A nanobody against a VapC family toxin

A lone cysteine sits in a loop near the C-terminus of this target, a VapC family toxin of a type II toxin-antitoxin system from Phyllobacteriaceae. The binder is a nanobody, numbered sequentially along its chain rather than by an antibody scheme. All structures and binding outcomes here are computed estimates, and none has been measured.

Target sequence: MKGFLVDTSVLSQIAPGRVSDAAAQWFRDNDGSLYLPVVALSEIRQGVARLERMGASRKAETLSLWFEETMAAFSDFLVPISARIALEAGALSDRANAIGKNPGYADILIAATALVSEMPVATRNLRHFKPLGIACLDPLSNVS

Starting nanobody: EVQLVESGGGLVQAGGSLRLSCVASGITIEDDSIAWYRQPPGNERDWVATIVEEFTNYADSVKGRFTVSRDNAKNTLYLQMNSLEPEDTATYYCWDGNSNIWGQGTLVTVSS

Folding the sequences together gives this model.
């Protein structure tokens, strides 16, 4: 297997202020096989921008520094949105809408990235990806 | 304990068909993200097909030839493989995403 596409909900488990020992171990165990969709960068940047706007400058700086280190560590494992990924996102969105689901577009783009990259999504939010028909796991639900 | 046991592999001529089974215990496959992967000789495991809720997705190389399905009463995942080609020769594994457990695999050899 090529690896796992890691969403923001799993990546945040090793971010400042809430480091999970189980998550840290999972990241070590899968070193060299973890990929980040570029949409996750957008979600983290939004979080930093929100903290800045709310006046939480120290938290924003801490998160921003961690994010820069994370981008550097994953520099060869970032998965950009290709035209093929964008096309798959459109098809996935329509399939979800046809059965009355309206998933967030960030989740749709992550799912499309996973589908084209042929990787499962590692996520804390299985309910977001199951309706998109994407192979997924919660790495922290089976840490025993 | 979660276990996945694949069966149904074997030697088949090109153009032939096989049905693989994956019997699960310790989980309810209806609730899980579950998939087929394959490992060609000397290569990495490649994704083949996923079934989650009412949706299926397939790798481009198998679309139209392979069908994934499940029987919830038997807690069993199936892979119907038609129009087999020598390039389909691989060890086939089932994978449960919720537990991150692999089966032991079943070998499919497609002769020309």
């Amino acid at each position: 297997m090529k690896g796992f596409l890691v969403d923001t909900s799993v990546l945040s488990q090793i971010a400042p202020g809430r480091v999970s020992d189980a998550a840290a171990q999972w990241f070590r165990d899968n070193d060299g096989s973890l990929y980040l969709p570029v949409v996750a960068l957008s979600e983290i940047r939004q979080g930093v921008a929100r903290l800045e706007r709310m006046g939480a400058s120290r938290k924003a700086e801490t998160l921003s520094l961690w994010f820069e280190e994370t981008m550097a560590a994953f520099s060869d494992f970032l998965v950009p949105i290709s035209a093929r990924i964008a096309l798959e996102a459109g098809a996935l969105s329509d399939r979800a809408n046809a059965i009355g689901k309206n998933p967030g577009y960030a989740d749709i783009l992550i799912a499309a990235t996973a589908l084209v990259s042929e990787m499962p999504v590692a996520t804390r939010n299985l309910r977001h990806f199951k309706p998109l028909g994407i192979a997924c796991l919660d790495p922290l639900s089976n840490v025993s | 304990e979660v276990q996945l046991v694949e069966s149904g592999g074997g030697l088949v001529q090109a153009g032939g068909s096989l049905r693989l089974s994956c019997v699960a215990s310790g989980i309810t496959i209806e609730d899980d993200s579950i998939a087929w992967y394959r490992q060609p000789p000397g290569n990495e495991r490649d994704w083949v097909a996923t079934i989650v809720e009412e949706f299926t997705n397939y790798a481009d190389s198998v679309k139209g030839r392979f069908t994934v399905s499940r029987d919830n009463a038997k807690n069993t995942l199936y892979l119907q493989m038609n129009s087999l080609e020598p390039e389909d020769t691989a060890t086939y594994y089932c994978w449960d995403g919720n537990s991150n457990i692999w089966g032991q695999g079943t070998l499919v050899t497609v002769s020309s």

The nanobody's CDR loops meet the target around that cysteine, C136, while its framework reaches target M1, R84, L115 and E118. Each step makes one swap in the baseline, the best design so far.

Step 1. Problem: Binder F55, in CDR2, packs against target R95, I99 and P131. What does F to K at position 55 do? Solution: The design ranks about level with the baseline, which stays. Lysine touches target I99 and G133, and a few contacts shift elsewhere, suggesting that the aromatic ring is dispensable.

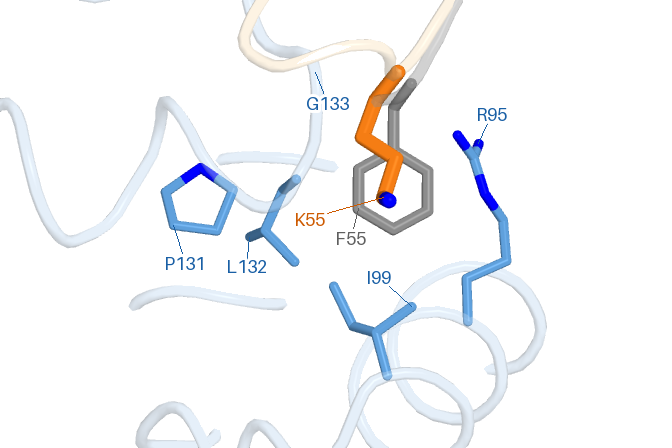
F to K at position 55 near target R95, I99, P131 and G133, with the old side chain gray, the new one orange and target residues blue. Throughout, dashed lines are the polar contacts of just the one model drawn; the text follows the consensus of the predictions, so the two can differ.

Step 2. Problem: Binder V52, also in CDR2, rests on target K130 and G133. How does V to R at position 52 fare? Solution: Predicted affinity is far lower, and the swap is dropped. No reliable pose emerges. Arginine is probably too long for this spot, and it brings positive charge toward the target's lysine.

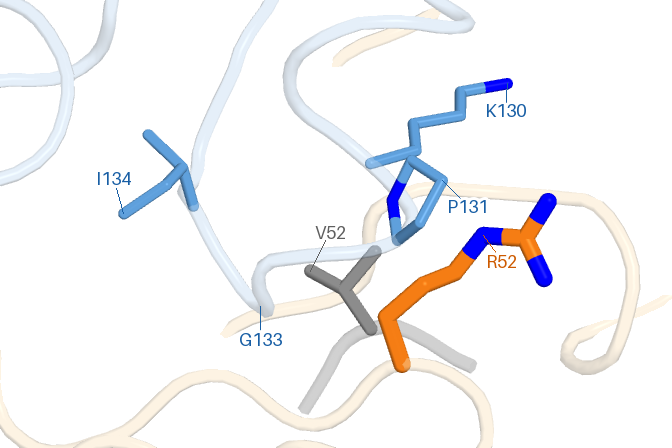
V to R at position 52, near target K130, P131, G133 and I134.

Step 3. Problem: In CDR3, the backbone of binder N98 hydrogen-bonds to target S141. What follows from N to F at position 98? Solution: The ranking hardly moves, so the baseline stands. The ring lies against target L126 and K130, and the new packing may simply offset the lost hydrogen bond.

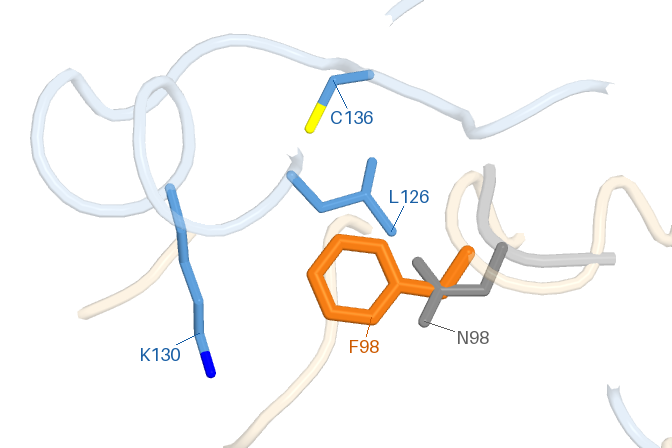
N to F at position 98, near target L126, K130 and C136.

Step 4. Problem: Binder D32, in CDR1, only grazes target K130. Does D to E at position 32 matter? Solution: Predicted binding is essentially unchanged, and aspartate stays. The longer acid finds no lasting partner, so this side chain seems peripheral.

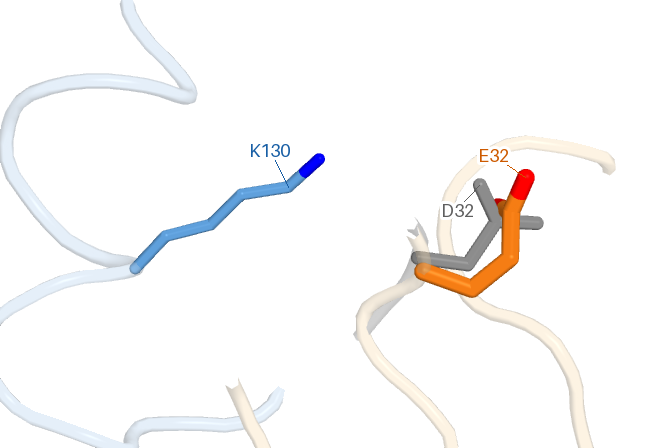
D to E at position 32, near target K130.

Step 5. Problem: Binder T50, in CDR2, sits against target A135. What happens with T to F at position 50? Solution: The variant scores far below the baseline and is discarded. Its placement is uncertain, but a likely cause is that a ring cannot fit where threonine meets the target loop so closely.

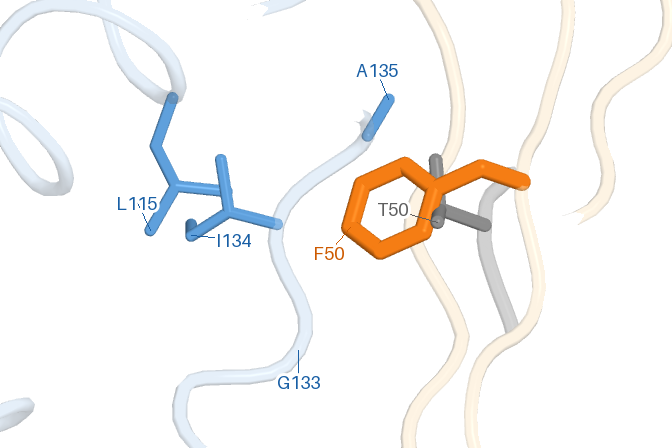
T to F at position 50, near target L115, G133, I134 and A135.

Step 6. Problem: Binder D31, in CDR1, hydrogen-bonds through its backbone to target K130. What is the effect of D to P at position 31? Solution: It ranks worse and is not kept. The model settles on no dependable pose. Proline restricts the backbone and lacks an amide hydrogen, either of which could upset the loop's bonding.

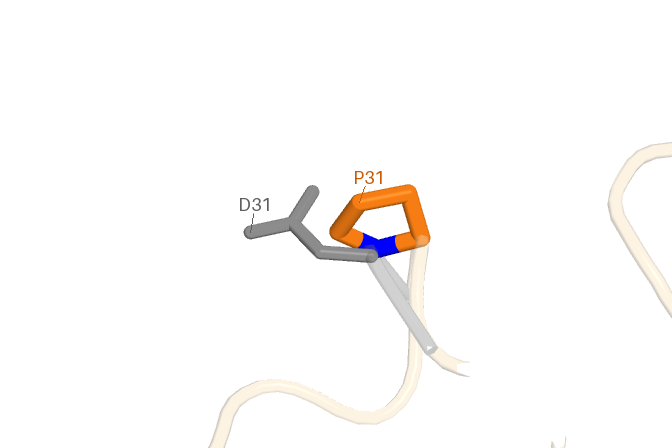
D to P at position 31, with no target residue close enough to draw.

Step 7. Problem: Binder S99, in CDR3, brushes target N142. How does S to D at position 99 compare? Solution: The two score alike, and serine remains. Aspartate also just skims N142. Elsewhere, binder D60 gains a backbone hydrogen bond to target E118, but like charges draw close there and between binder K63 and target R84, perhaps cancelling any benefit.

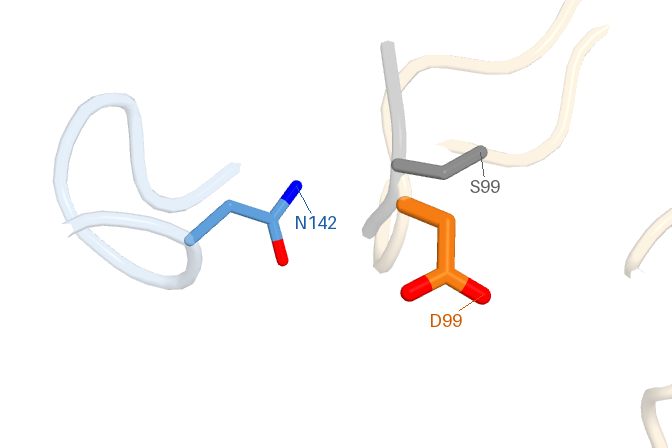
S to D at position 99, near target N142.

Step 8. Problem: Binder N100, in CDR3, leans on target L137. What comes of N to I at position 100? Solution: The swap is predicted to diminish binding and is set aside. A greasy side chain might seem to suit a leucine partner, yet no trustworthy pose results. Asparagine may be helping to shape the loop.

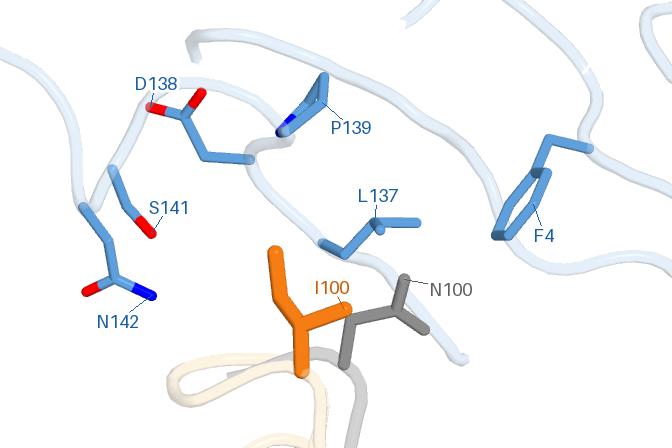
N to I at position 100, near target F4, L137, D138 and N142.

Step 9. Problem: Binder F55 still contacts target R95, I99 and P131. What about F to V at position 55? Solution: This design ranks better and becomes the baseline. Valine settles against target L132 and G133, although binder R45, W47 and N98 each give up a contact. A compact side chain may nestle against this turn more easily than phenylalanine or lysine.

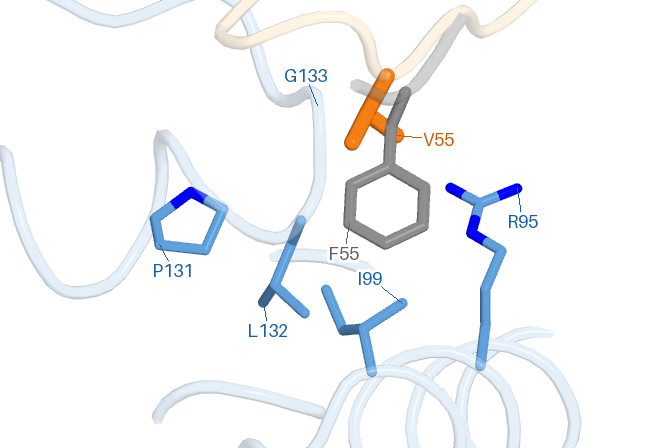
F to V at position 55, near target R95, I99, P131, L132 and G133.

Step 10. Problem: Binder V52 covers target K130 and G133. Where does V to G at position 52 lead? Solution: It scores far below the baseline, so valine stays. The pose becomes unreliable, plausibly because glycine leaves a gap and loosens CDR2. Taken with arginine, this suggests a narrow size preference.

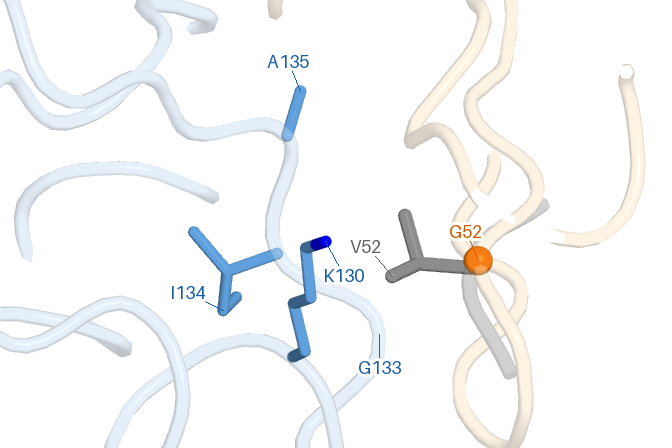
V to G at position 52, overlaid on the baseline's pose near target K130, G133, I134 and A135.

Step 11. Problem: Binder G97, in CDR3, makes only faint contact with target C136 and L137. What does G to D at position 97 bring? Solution: Predicted affinity falls sharply, and the swap is rejected. No convincing complex is found. Aspartate would probably crowd a charge against a largely nonpolar stretch.

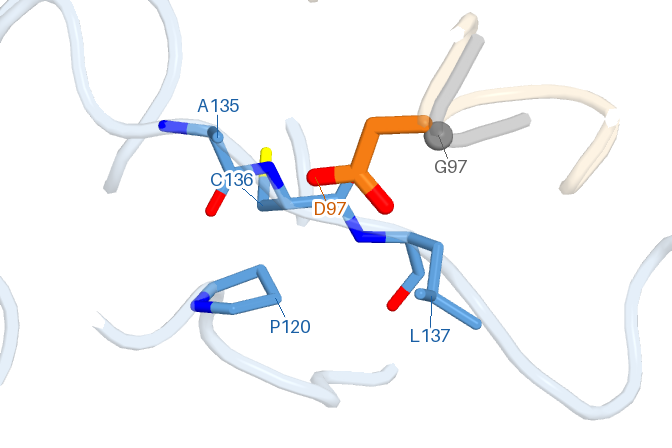
G to D at position 97, overlaid on the baseline's pose near target P120, A135, C136 and L137.

Step 12. Problem: Starting from the same glycine beside target C136 and L137, how does G to M at position 97 do? Solution: It ranks worse, and the baseline holds. Methionine packs against target A135 and C136, but binder S33 loses its hydrogen bond to the C136 backbone and binder W102 leaves target M1. The long side chain may wedge the surfaces apart.

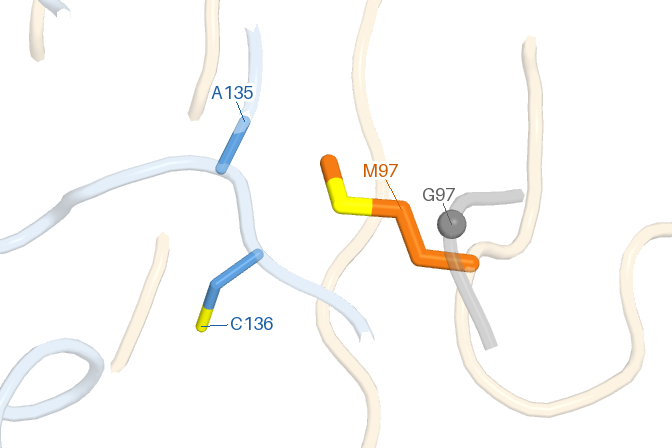
G to M at position 97, near target A135 and C136.

Step 13. Problem: Binder S99 has no persistent target contact in this baseline. Does S to G at position 99 make a difference? Solution: Hardly any is predicted, and serine is retained. Glycine finds no partner either, consistent with a position at the fringe of the interface.

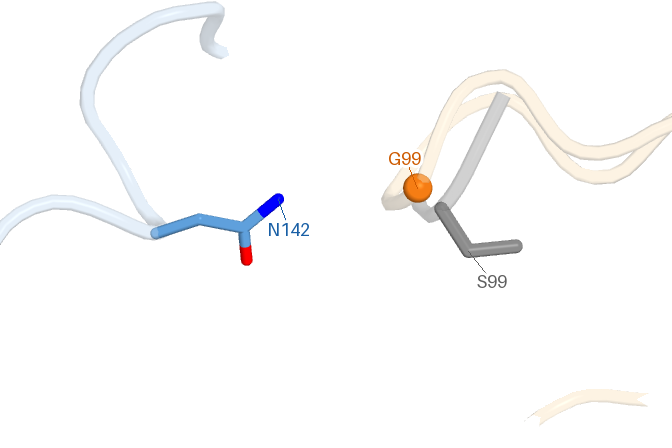
S to G at position 99, near target N142.

Step 14. Problem: Binder N100 now lightly touches target F4. What results from N to L at position 100? Solution: The design scores below the baseline and is dropped. Leucine reaches target L137, while binder W95 loses its hold on that residue. With isoleucine also ranking worse, this position seems to prefer asparagine to a branched hydrophobic group.

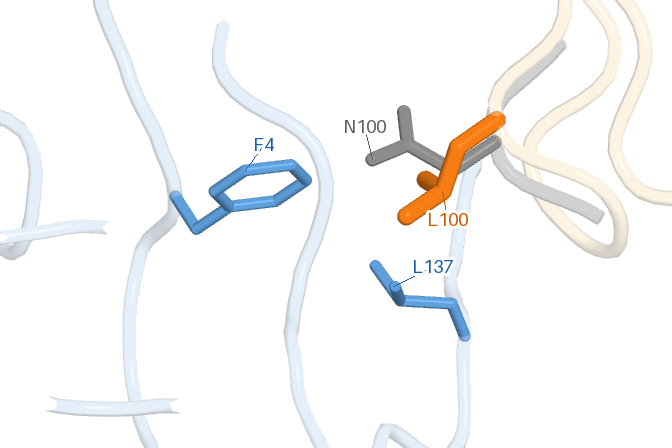
N to L at position 100, near target F4 and L137.

Step 15. Problem: Binder S33, in CDR1, packs against target A135 and C136 and hydrogen-bonds to the C136 backbone. How does S to D at position 33 turn out? Solution: It ranks far worse and goes no further. With no firm pose the cause is inferred: aspartate is larger, costly to bury and cannot donate a hydrogen bond as serine does.

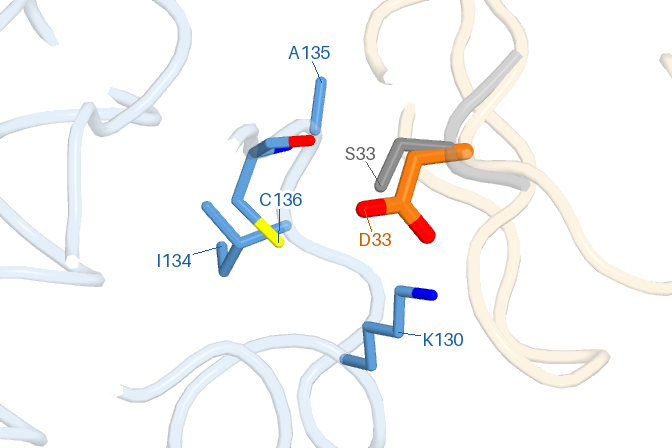
S to D at position 33, overlaid on the baseline's pose near target K130, I134, A135 and C136.

Step 16. Problem: In this baseline, binder N98 only skims target K130, C136 and N142. What does N to Q at position 98 change? Solution: The swap is predicted to boost binding and is carried forward. Glutamine hydrogen-bonds to target S141 and the backbone of target D138. Its extra carbon likely brings the amide within reach, outweighing lost packing of binder V55 on target L132 and binder W95 on target L137.

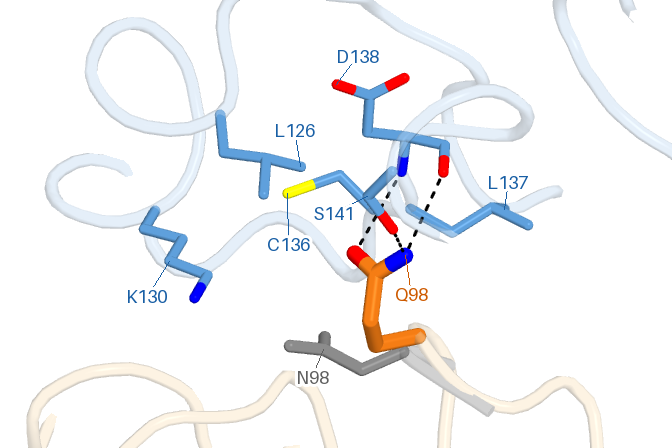
N to Q at position 98, near target C136, L137, D138 and S141.

Step 17. Problem: Binder G97 remains in glancing contact with target C136 and L137. What is the outcome of G to A at position 97? Solution: Predicted affinity is higher, and alanine joins the baseline. It touches those residues just as lightly, while binder W95 gains packing on target F4. The direct contacts do not explain the gain; a methyl group may steady CDR3 without methionine's bulk or aspartate's charge.

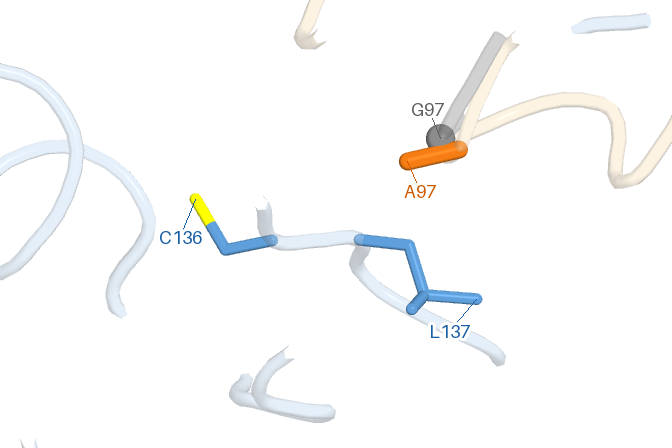
G to A at position 97, near target C136 and L137.

Step 18. Problem: Binder S33 touches target A135 and hydrogen-bonds to the backbone of target C136. How does S to A at position 33 rank? Solution: It ranks worse, so serine stays. Alanine keeps the A135 contact but loses the hydrogen bond, and binder V55 and N57 pick up contacts with target L132. The hydroxyl appears to matter more than those additions.

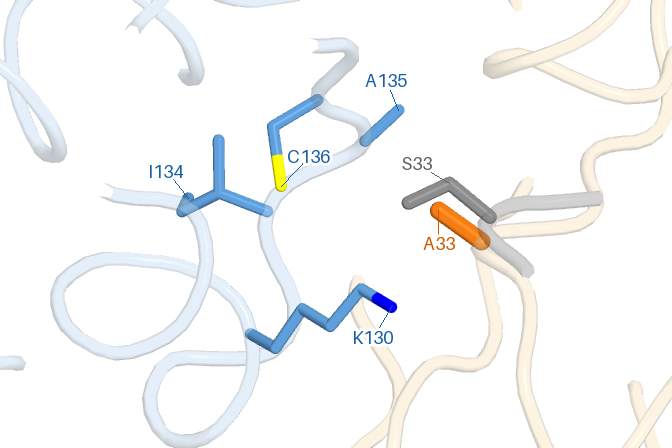
S to A at position 33, near target K130, I134, A135 and C136.

The best design carries F to V at position 55, G to A at position 97 and N to Q at position 98. It ranks far better than the start, with a confidently predicted interface.

Final nanobody: EVQLVESGGGLVQAGGSLRLSCVASGITIEDDSIAWYRQPPGNERDWVATIVEEVTNYADSVKGRFTVSRDNAKNTLYLQMNSLEPEDTATYYCWDAQSNIWGQGTLVTVSS

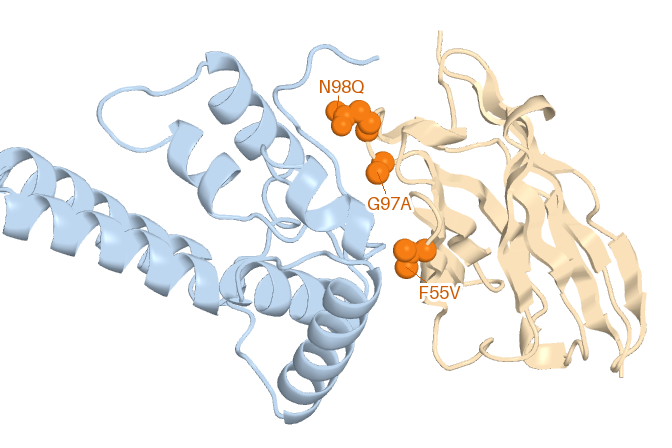
The final complex, with the target pale blue, the binder pale orange and side chains that differ from the start as orange spheres.

The predictions favor a binder that follows the target from K130 to D138 with compact side chains and hydrogen bonds to its backbone. On the binder, that means serine at 33 for target C136, threonine at 50 against target A135, and valines at 52 and 55 beside target G133. In CDR3, they favor alanine at 97, asparagine at 100, and glutamine at 98, which in the final model packs against target L137 and bonds to the D138 backbone.

Other modelled supports go untested. Binder N57 bonds to the target G133 backbone, binder D60 forms a salt bridge with target R84, and binder Y37, R45, W95 and W102 gather around target M1. Binder positions 32 and 99 tolerate the swaps tried. The predictions argue against bulk at binder positions 50, 52 and 97, acids at 33 and 97, stripping the side chain at 52 or the hydroxyl at 33, proline at 31, and leucine or isoleucine at 100.